# Side-chain changes in a nanobody against a Bifidobacterium DUF4143 domain-containing protein

Target, DUF4143 domain-containing protein: MPPFGGFTTTEQYNTSDKRGDVSENLIIEETLKHYYNHAQTPQLCFYRDSNQVEVDLMDLTDQSSPKLIEIKSRQTARLAFVRHLSTVGTMLDIPAEHRFVIYRGDERFAAQWAIFEPASQYLRFIRDAE

Starting binder, a 120-residue nanobody: QVQLVESGGGLVQAGGSLRLSCAASGSISNLLKMGWYRQAPGKQREVVATSILERSITYADSVKGRFTISRDNDKNTVDLQMNNLKPEDTADYYCRAVDPENILSGEAYWGQGTQVTVSS

The predicted pose of the binder on its target:
Amino acid sequence: MPPFGGFTTTEQYNTSDKRGDVSENLIIEETLKHYYNHAQTPQLCFYRDSNQVEVDLMDLTDQSSPKLIEIKSRQTARLAFVRHLSTVGTMLDIPAEHRFVIYRGDERFAAQWAIFEPASQYLRFIRDAE
Amino acid sequence: QVQLVESGGGLVQAGGSLRLSCAASGSISNLLKMGWYRQAPGKQREVVATSILERSITYADSVKGRFTISRDNDKNTVDLQMNNLKPEDTADYYCRAVDPENILSGEAYWGQGTQVTVSS
């Protein structure tokens, strides 16, 4: 089984081997809606290999600005959330400012290897930028 | 596990063109990233062009508009078309690839390099 899969619709995501919890599905759905509302074809992937390294969302829609995104249902920021973002991001040469942990806390801040971004702020951003 | 073999280097006059090719020993469909790097004498190795999953392509500013990277999953190659070459493009050019094993190990696959010399 390949370690990654592309999708352009929520149906493709839901039928893939990658299934998230409710909050992950919401973030994915809203990201897809954002791209379709702007007449863009999303280039979204997930990554999960046999060594249990995983990234919930690789957003490759902007060719010059690939992004890695982890989606967590936790309110407390934890450095463990960035471990796979750091591992994959370093090897793919994706800078820390393009690596995101979307979580349920209140504060957006930059850590050494990723940006922690509240889900509410992310959702507001992609809806307002329409 | 994956071997990379570059070809296409050589001597060319300024303004000329060359096409570099990187053939992989295994399927490139399992590779997350493939790209070209170069190292001029006395300088650090730098990125030239990379492709993540055939979907995200990045170029160094110094080569934008002149170089084009392409992947061919059927031929198992990543090519670099270099047009309007300048003497400052003179370097050893290396192919690099990353697969899941590399993600864990922290080491990438590298080719042996192919030399490009651009005369003025």
């Amino acid at each position: 089984m390949p370690p990654f899969g592309g999708f352009t619709t929520t149906e493709q995501y839901n039928t893939s081997d990658k299934r998230g919890d409710v909050s992950e599905n919401l973030i994915i759905e809203e990201t897809l809606k954002h791209y379709y509302n702007h007449a863009q074809t999303p280039q979204l992937c997930f990554y999960r290999d046999s060594n249990q390294v995983e990234v919930d969302l690789m957003d490759l829609t902007d060719q010059s600005s690939p992004k890695l995104i982890e989606i967590k249902s936790r309110q407390t920021a934890r450095l463990a959330f960035v471990r796979h973002l750091s591992t994959v991001g370093t090897m793919l040469d994706i800078p820390a400012e393009h690596r995101f942990v979307i979580y349920r806390g209140d504060e957006r801040f930059a850590a050494q290897w990723a940006i922690f971004e509240p889900a509410s702020q992310y959702l507001r951003f992609i809806r307002d930028a329409e | 596990q994956v071997q990379l073999v570059e070809s296409g280097g050589g001597l060319v006059q300024a303004g000329g063109s060359l096409r570099l090719s990187c053939a992989a020993s295994g399927s490139i469909s399992n590779l997350l990233k493939m790209g070209w790097y170069r190292q001029a004498p006395g300088k650090q190795r730098e990125v030239v062009a990379t492709s993540i999953l055939e979907r995200s392509i990045t170029y160094a500013d110094s080569v934008k508009g002149r170089f084009t990277i392409s992947r061919d999953n059927d031929k198992n190659t990543v090519d670099l078309q270099m047009n309007n070459l300048k003497p400052e493009d003179t370097a050893d050019y290396y192919c690099r690839a990353v697969d899941p094993e590399n993600i864990l190990s922290g080491e990438a696959y590298w080719g042996q390099g192919t030399q490009v010399t651009v005369s003025s």

The site on the target included a helical patch (Thr87, Val88, Met91, Leu92), the adjacent acidic Asp93, strand residues such as Phe4 and Tyr47, and a loop bearing Leu60, Gln63 and Pro66. In the starting complex, binder CDR2 lay against that loop, CDR3 covered Val88 and Met91, and CDR1 reached Tyr47 and Asp93.

All structures and binding outcomes came from computational prediction, not from laboratory measurement. Residues were numbered sequentially along each chain, without an antibody numbering scheme. Each design was made from the running best, initially the starting nanobody.

## Ile103 to Leu

The variant with Ile103 to Leu in CDR3 looked like a worse binder than the running best in the prediction. Isoleucine had rested against target Val88 and Met91. Leucine kept Met91 but traded Val88 for Tyr47, and binder Pro100 lost target Asp49. Since these side chains differ only in branching, shape probably mattered beside the helix.

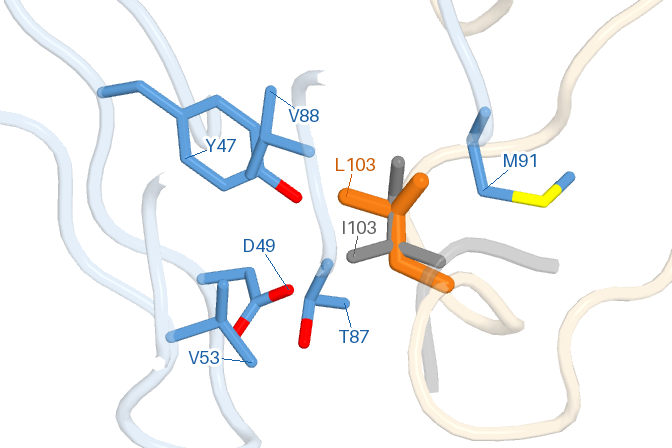
Ile103 to Leu, with the old side chain in gray, the new one in orange, and target residues including Tyr47, Val88 and Met91 in blue. Each close-up shows one of several predicted models, with close polar atoms joined by dashes; the description keeps to bonds found in a majority of the models.

## Leu32 to Glu and Leu104 to Pro

Changing Leu32 to Glu in CDR1 and Leu104 to Pro in CDR3 gave a design predicted to underperform the running best by a wide margin. The leucines had contacted target Tyr47 and Asn51, respectively, and the variant could not be placed reliably on the target. A charge against the aromatic ring or a proline constraining CDR3 could have been responsible.

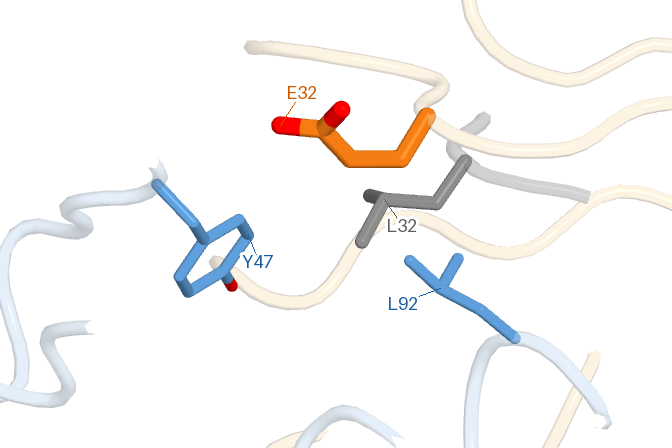
Leu32 to Glu, shown with target Tyr47 and Leu92.

## Leu53 to Thr

The computed effect of Leu53 to Thr in CDR2 on binding was unfavorable. Leucine had lain against target Phe4 and Leu60, whereas threonine only grazed Leu60. Binder Arg55 also lost its contact with Leu60. The shorter, more polar side chain apparently could not cover this hydrophobic patch.

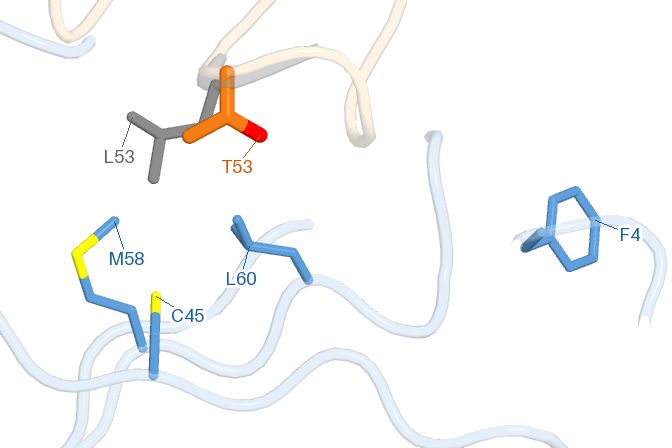
Leu53 to Thr, shown with target Phe4, Cys45, Met58 and Leu60.

## Asn102 to Asp and Ile103 to Leu

Given Asn102 to Asp and Ile103 to Leu in CDR3, the nanobody was expected to bind much worse than the running best. Asn102 had skimmed target Met91, next to the contacts of Ile103 with the helix. No dependable arrangement of the complex emerged for the variant. The added negative charge may have compounded the penalty already seen with leucine alone.

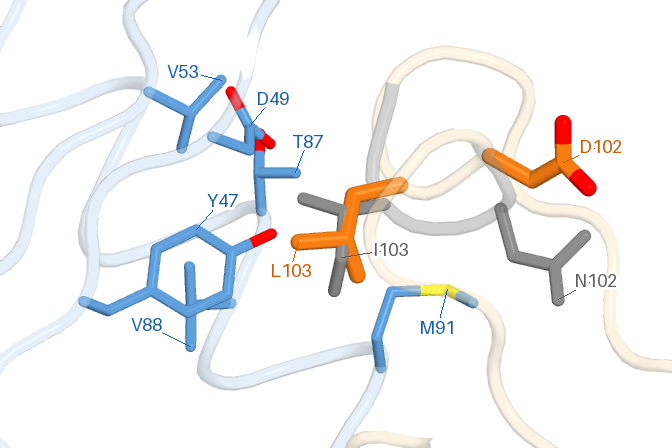
Asn102 to Asp and Ile103 to Leu, with target residues including Tyr47, Val88 and Met91.

## Arg96 to Ser and Gly106 to Leu

Benchmarked against the running best, the variant with Arg96 to Ser and Gly106 to Leu in CDR3 ranked higher for predicted binding. Serine gave up the arginine's salt bridge to target Asp93 and made no lasting contact. Leucine settled against target Thr87 and Met91, where glycine had scarcely reached Met91. Binder Tyr37 gained packing against Asp93, and the hydrogen bond from binder Lys33 moved from the backbone of target Leu92 to that of Met91.

Added hydrophobic cover on the helix was a plausible cause, although neither change was tested alone. Both were carried forward in the new running best.

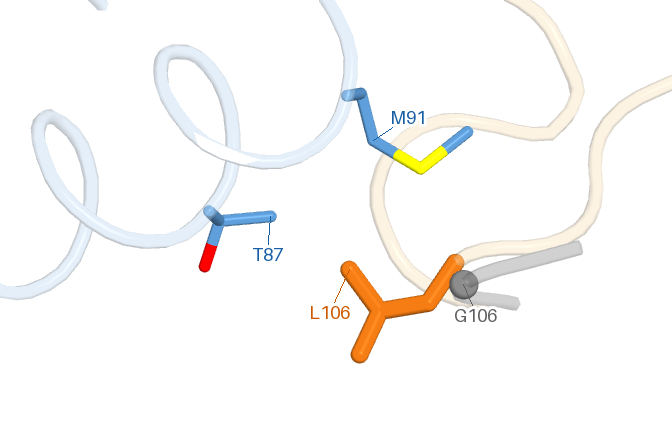
Gly106 to Leu, shown with target Thr87 and Met91.

## Arg55 to Pro and Ile103 to Leu

With Arg55 to Pro in CDR2 and Ile103 to Leu in CDR3, the modelled variant looked like a far worse binder than the running best. Arginine had hydrogen-bonded to target Gln43 and lain along Gln43 and Leu60. Proline kept Leu60 and made a hydrogen bond through its backbone to target Gln63, but lost Gln43. Leu103 again exchanged target Val88 for Tyr47. Either loss, or a stiffer CDR2, could have contributed.

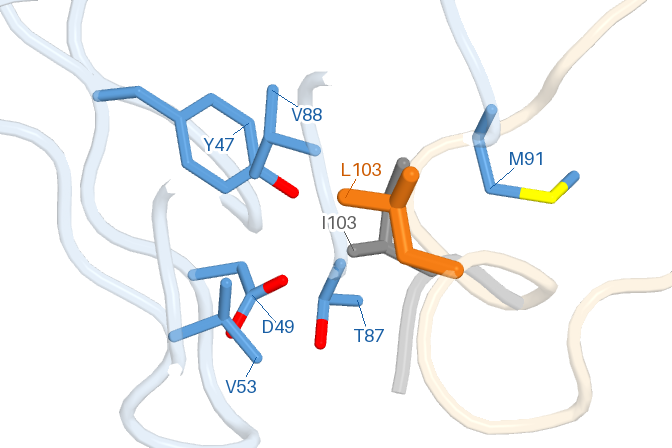
Ile103 to Leu, with target residues including Tyr47, Val88 and Met91.

## Ile103 to Leu and Ala108 to Ser

The CDR3 combination of Ile103 to Leu and Ala108 to Ser fell far short of the running best in predicted binding. Ile103 had sat on target Val88 and Met91, while Ala108 had only brushed Met91. The variant's position on the target was too uncertain to interpret, so any cost of the polar serine could not be separated from that of the leucine.

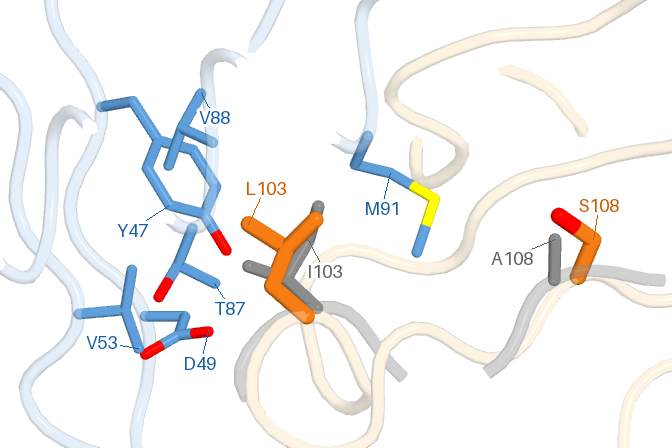
Ile103 to Leu and Ala108 to Ser, with target residues including Thr87, Val88 and Met91.

## Ile57 to Arg

Ile57 to Arg in CDR2 had a favorable effect on predicted binding. Both residues made the same backbone-to-backbone hydrogen bond with target Gln63. Binder Ser56 lost its hydrogen bond to the Gln63 backbone and binder Leu106 lost target Thr87, so the contacts did not explain the gain. Removing a side chain that branches close to the backbone may have suited this stretch of CDR2. The design became the running best, with Arg57 joining Ser96 and Leu106.

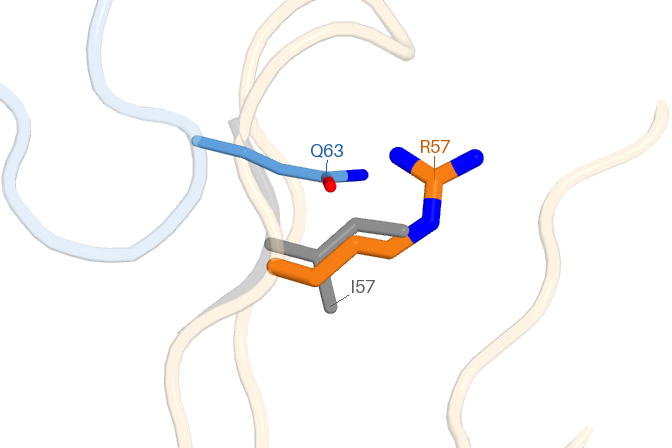
Ile57 to Arg, shown with target Gln63.

## Glu107 to Ile

With Glu107 changed to Ile in CDR3, the nanobody was predicted to bind far less well than the running best. Each residue made only glancing contact with target Met91, but the surroundings shifted. Binder Pro100 and Ile103 gained contacts with target Tyr47 while binder Leu32 lost its own, and binder Leu104 moved from target Asn51 to Thr87. This suggested that glutamate had helped to set the shape of CDR3.

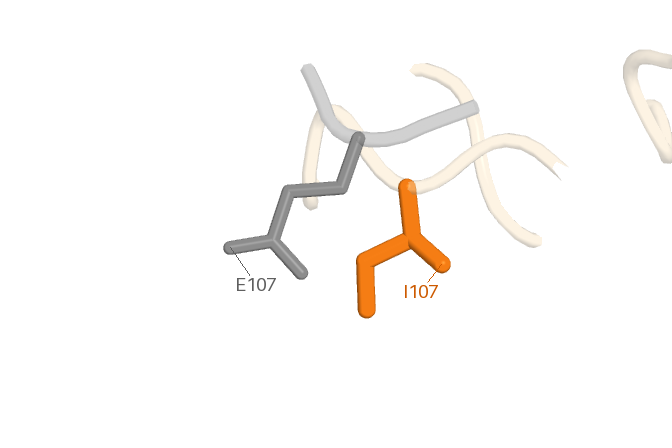
Glu107 to Ile, with no target residue near enough to be drawn.

## Ser56 to Val and Ala108 to Gly

Compared with the running best, the design with Ser56 to Val in CDR2 and Ala108 to Gly in CDR3 ranked much lower for computed binding. Serine had touched target Pro66, and valine reached Leu60 and Gln63 as well. However, binder Ile52 lost Pro66, and binder Leu53 and Arg55 lost Leu60. Gly108, like alanine, stayed at the fringe of target Met91. Valine may have displaced its neighbours, or glycine may have loosened CDR3.

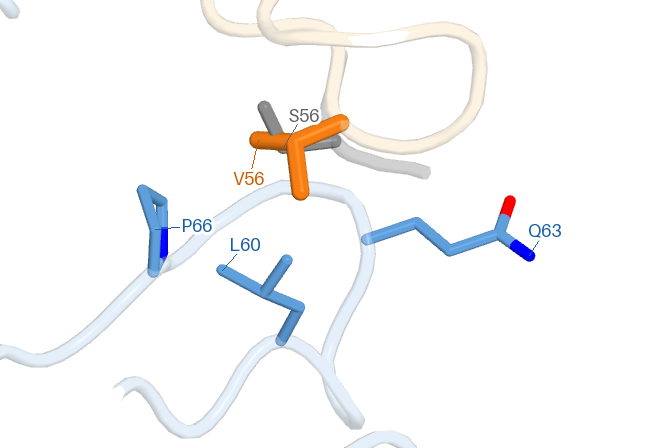
Ser56 to Val, shown with target Leu60, Gln63 and Pro66.

## Leu32 to Lys

In the prediction, the CDR1 variant Leu32 to Lys appeared to be a much poorer binder than the running best. Leucine had nestled against target Phe4 and Tyr47, and with lysine no credible binding position was found. Together with the earlier design containing Glu32, this suggested that the aromatic patch was poorly suited to a charge of either sign.

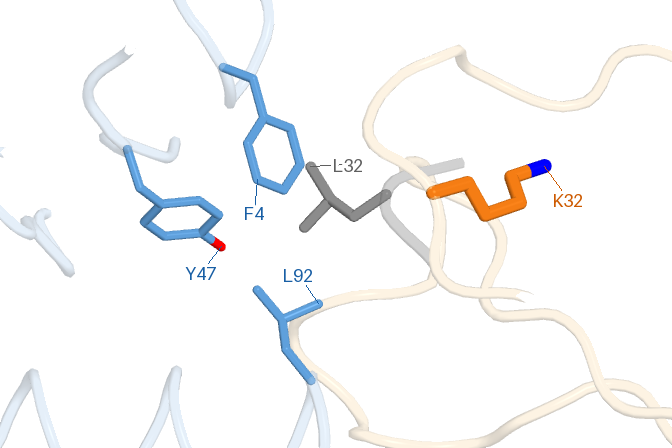
Leu32 to Lys, shown with target Phe4, Tyr47 and Leu92.

## Arg57 to His

The design carrying Arg57 to His roughly matched the running best in predicted binding. Histidine preserved the main-chain hydrogen bond with target Gln63. Binder Ser56 regained its bond to the Gln63 backbone, and binder Ile52 reached target Leu92. Arginine's positive charge therefore seemed dispensable, but with no clear gain, Arg57 was retained.

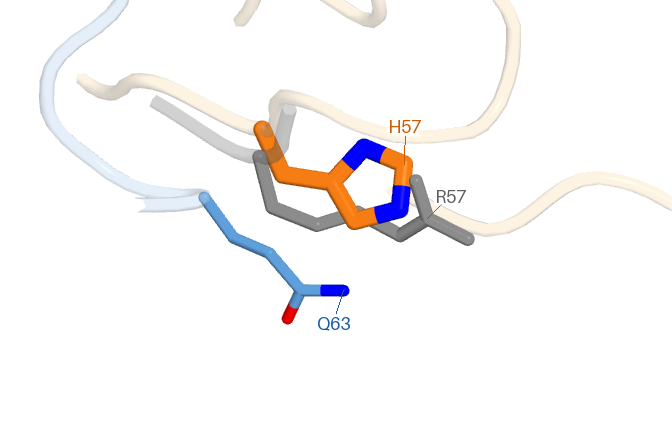
Arg57 to His, shown with target Gln63.

## Arg57 to Phe

The modelled effect of Arg57 to Phe on binding was essentially neutral. Phenylalanine kept the backbone hydrogen bond with target Gln63 and also leaned against that residue, while the bond from binder Ser56 returned. Arginine, histidine and phenylalanine differ in chemistry but all lack isoleucine's beta branch, which fitted a role for backbone shape. The running best was unchanged.

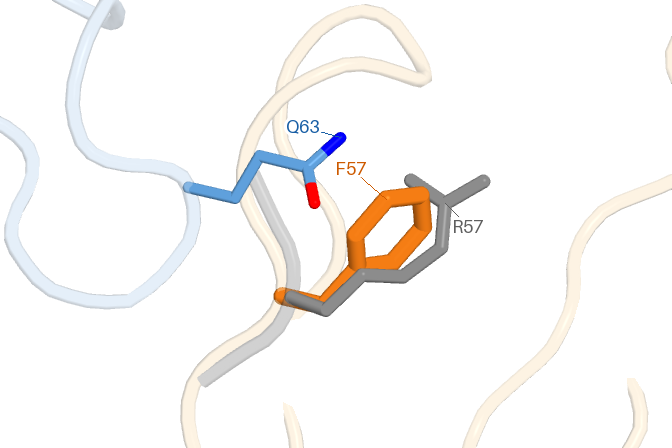
Arg57 to Phe, shown with target Gln63.

## Ile103 to Phe

Given Ile103 to Phe, the nanobody was expected to bind far more weakly than the running best. The ring kept target Val88 and Met91 and extended to Phe7. However, binder Leu32 lost target Phe4 and Tyr47, and binder Pro100 shifted from target Pro3 to Phe4. The extra bulk probably gained its contact at the expense of the neighbouring fit.

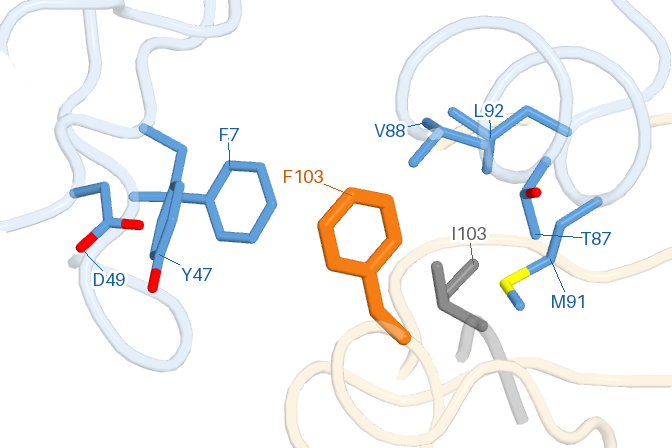
Ile103 to Phe, with target residues including Phe7, Tyr47, Val88 and Met91.

## Asn102 to Asp

Set against the running best, the Asn102 to Asp variant ranked far lower for predicted binding. Asparagine had lightly touched target Met91, whereas aspartate had no consistent target partner. Binder Leu53 lost target Leu60, although other contacts appeared, including a hydrogen bond from the backbone of binder Pro100 to target Tyr47. These shifts did not readily explain so large a drop. The new charge may have been unwelcome at a site containing target Asp49 and Asp93.

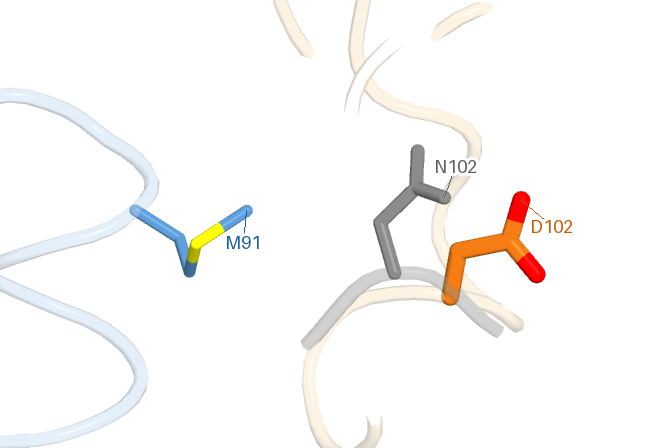
Asn102 to Asp, shown with target Met91.

## Lys33 to Ser and Leu106 to Gly

As modelled, the variant with Lys33 to Ser in CDR1 and Leu106 to Gly in CDR3 looked like a far worse binder than the running best. Lysine had formed a salt bridge with target Asp93, lain against Leu92 and hydrogen-bonded to the Met91 backbone, while Leu106 had covered Met91. The variant yielded no trustworthy complex. Shortening both residues presumably removed much of the hold on this region, though their separate contributions were unresolved.

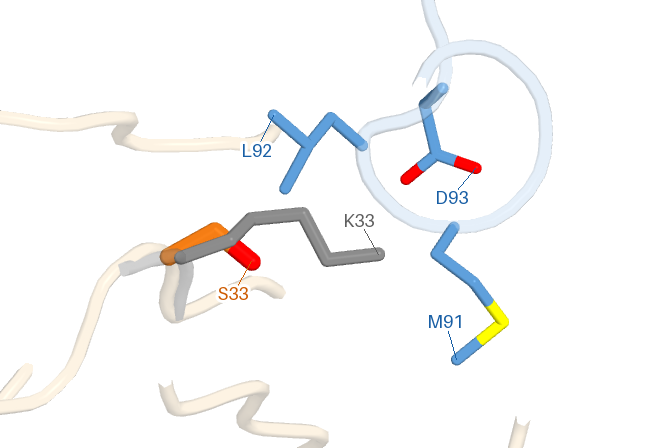
Lys33 to Ser, with the variant laid onto the earlier design's pose, shown with target Met91, Leu92 and Asp93.

## The best design and what the predictions favored

Best design overall: QVQLVESGGGLVQAGGSLRLSCAASGSISNLLKMGWYRQAPGKQREVVATSILERSRTYADSVKGRFTISRDNDKNTVDLQMNNLKPEDTADYYCSAVDPENILSLEAYWGQGTQVTVSS

This design carried Ile57 to Arg, Arg96 to Ser and Gly106 to Leu. It was predicted to bind far better than the starting nanobody, and its interface was modelled with moderate confidence.

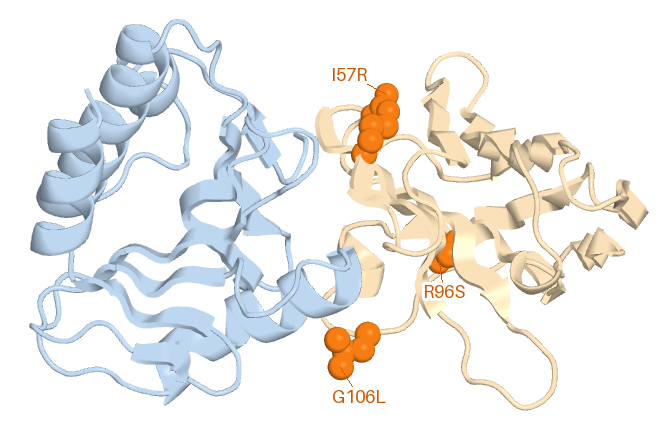
The whole final complex, with the target in pale blue, the binder in pale orange, and side chains that differ from the start as orange spheres.

The predictions favored closely fitted hydrophobic side chains on the target's nonpolar patches. Binder Val98, Ile103 and Leu106 surrounded target Met91, although the benefit of Leu106 was seen only together with Ser96. At position 103, isoleucine was preferred to both leucine and phenylalanine. Leucine suited binder position 32, against target Phe4 and Tyr47, and position 53, against Phe4 and Leu60.

The favored polar contacts centred on target Asp93, which was met by binder Lys33, Tyr37 and Thr50 without the salt bridge from Arg96. Binder Arg55 hydrogen-bonded to target Gln43. Position 57 bonded to target Gln63 through its backbone and accepted arginine, histidine or phenylalanine about equally.

The predictions argued against charge at binder position 32, a short polar residue at 53, aspartate at 102 and isoleucine at 107, even though the last two positions hardly met the target. Designs that replaced Lys33, Arg55, Ser56, Leu104 or Ala108 also fared poorly, but each carried a second change. Overall, the predictions favored covering the helix around target Met91 while preserving the existing packing on Phe4, Tyr47 and Leu60.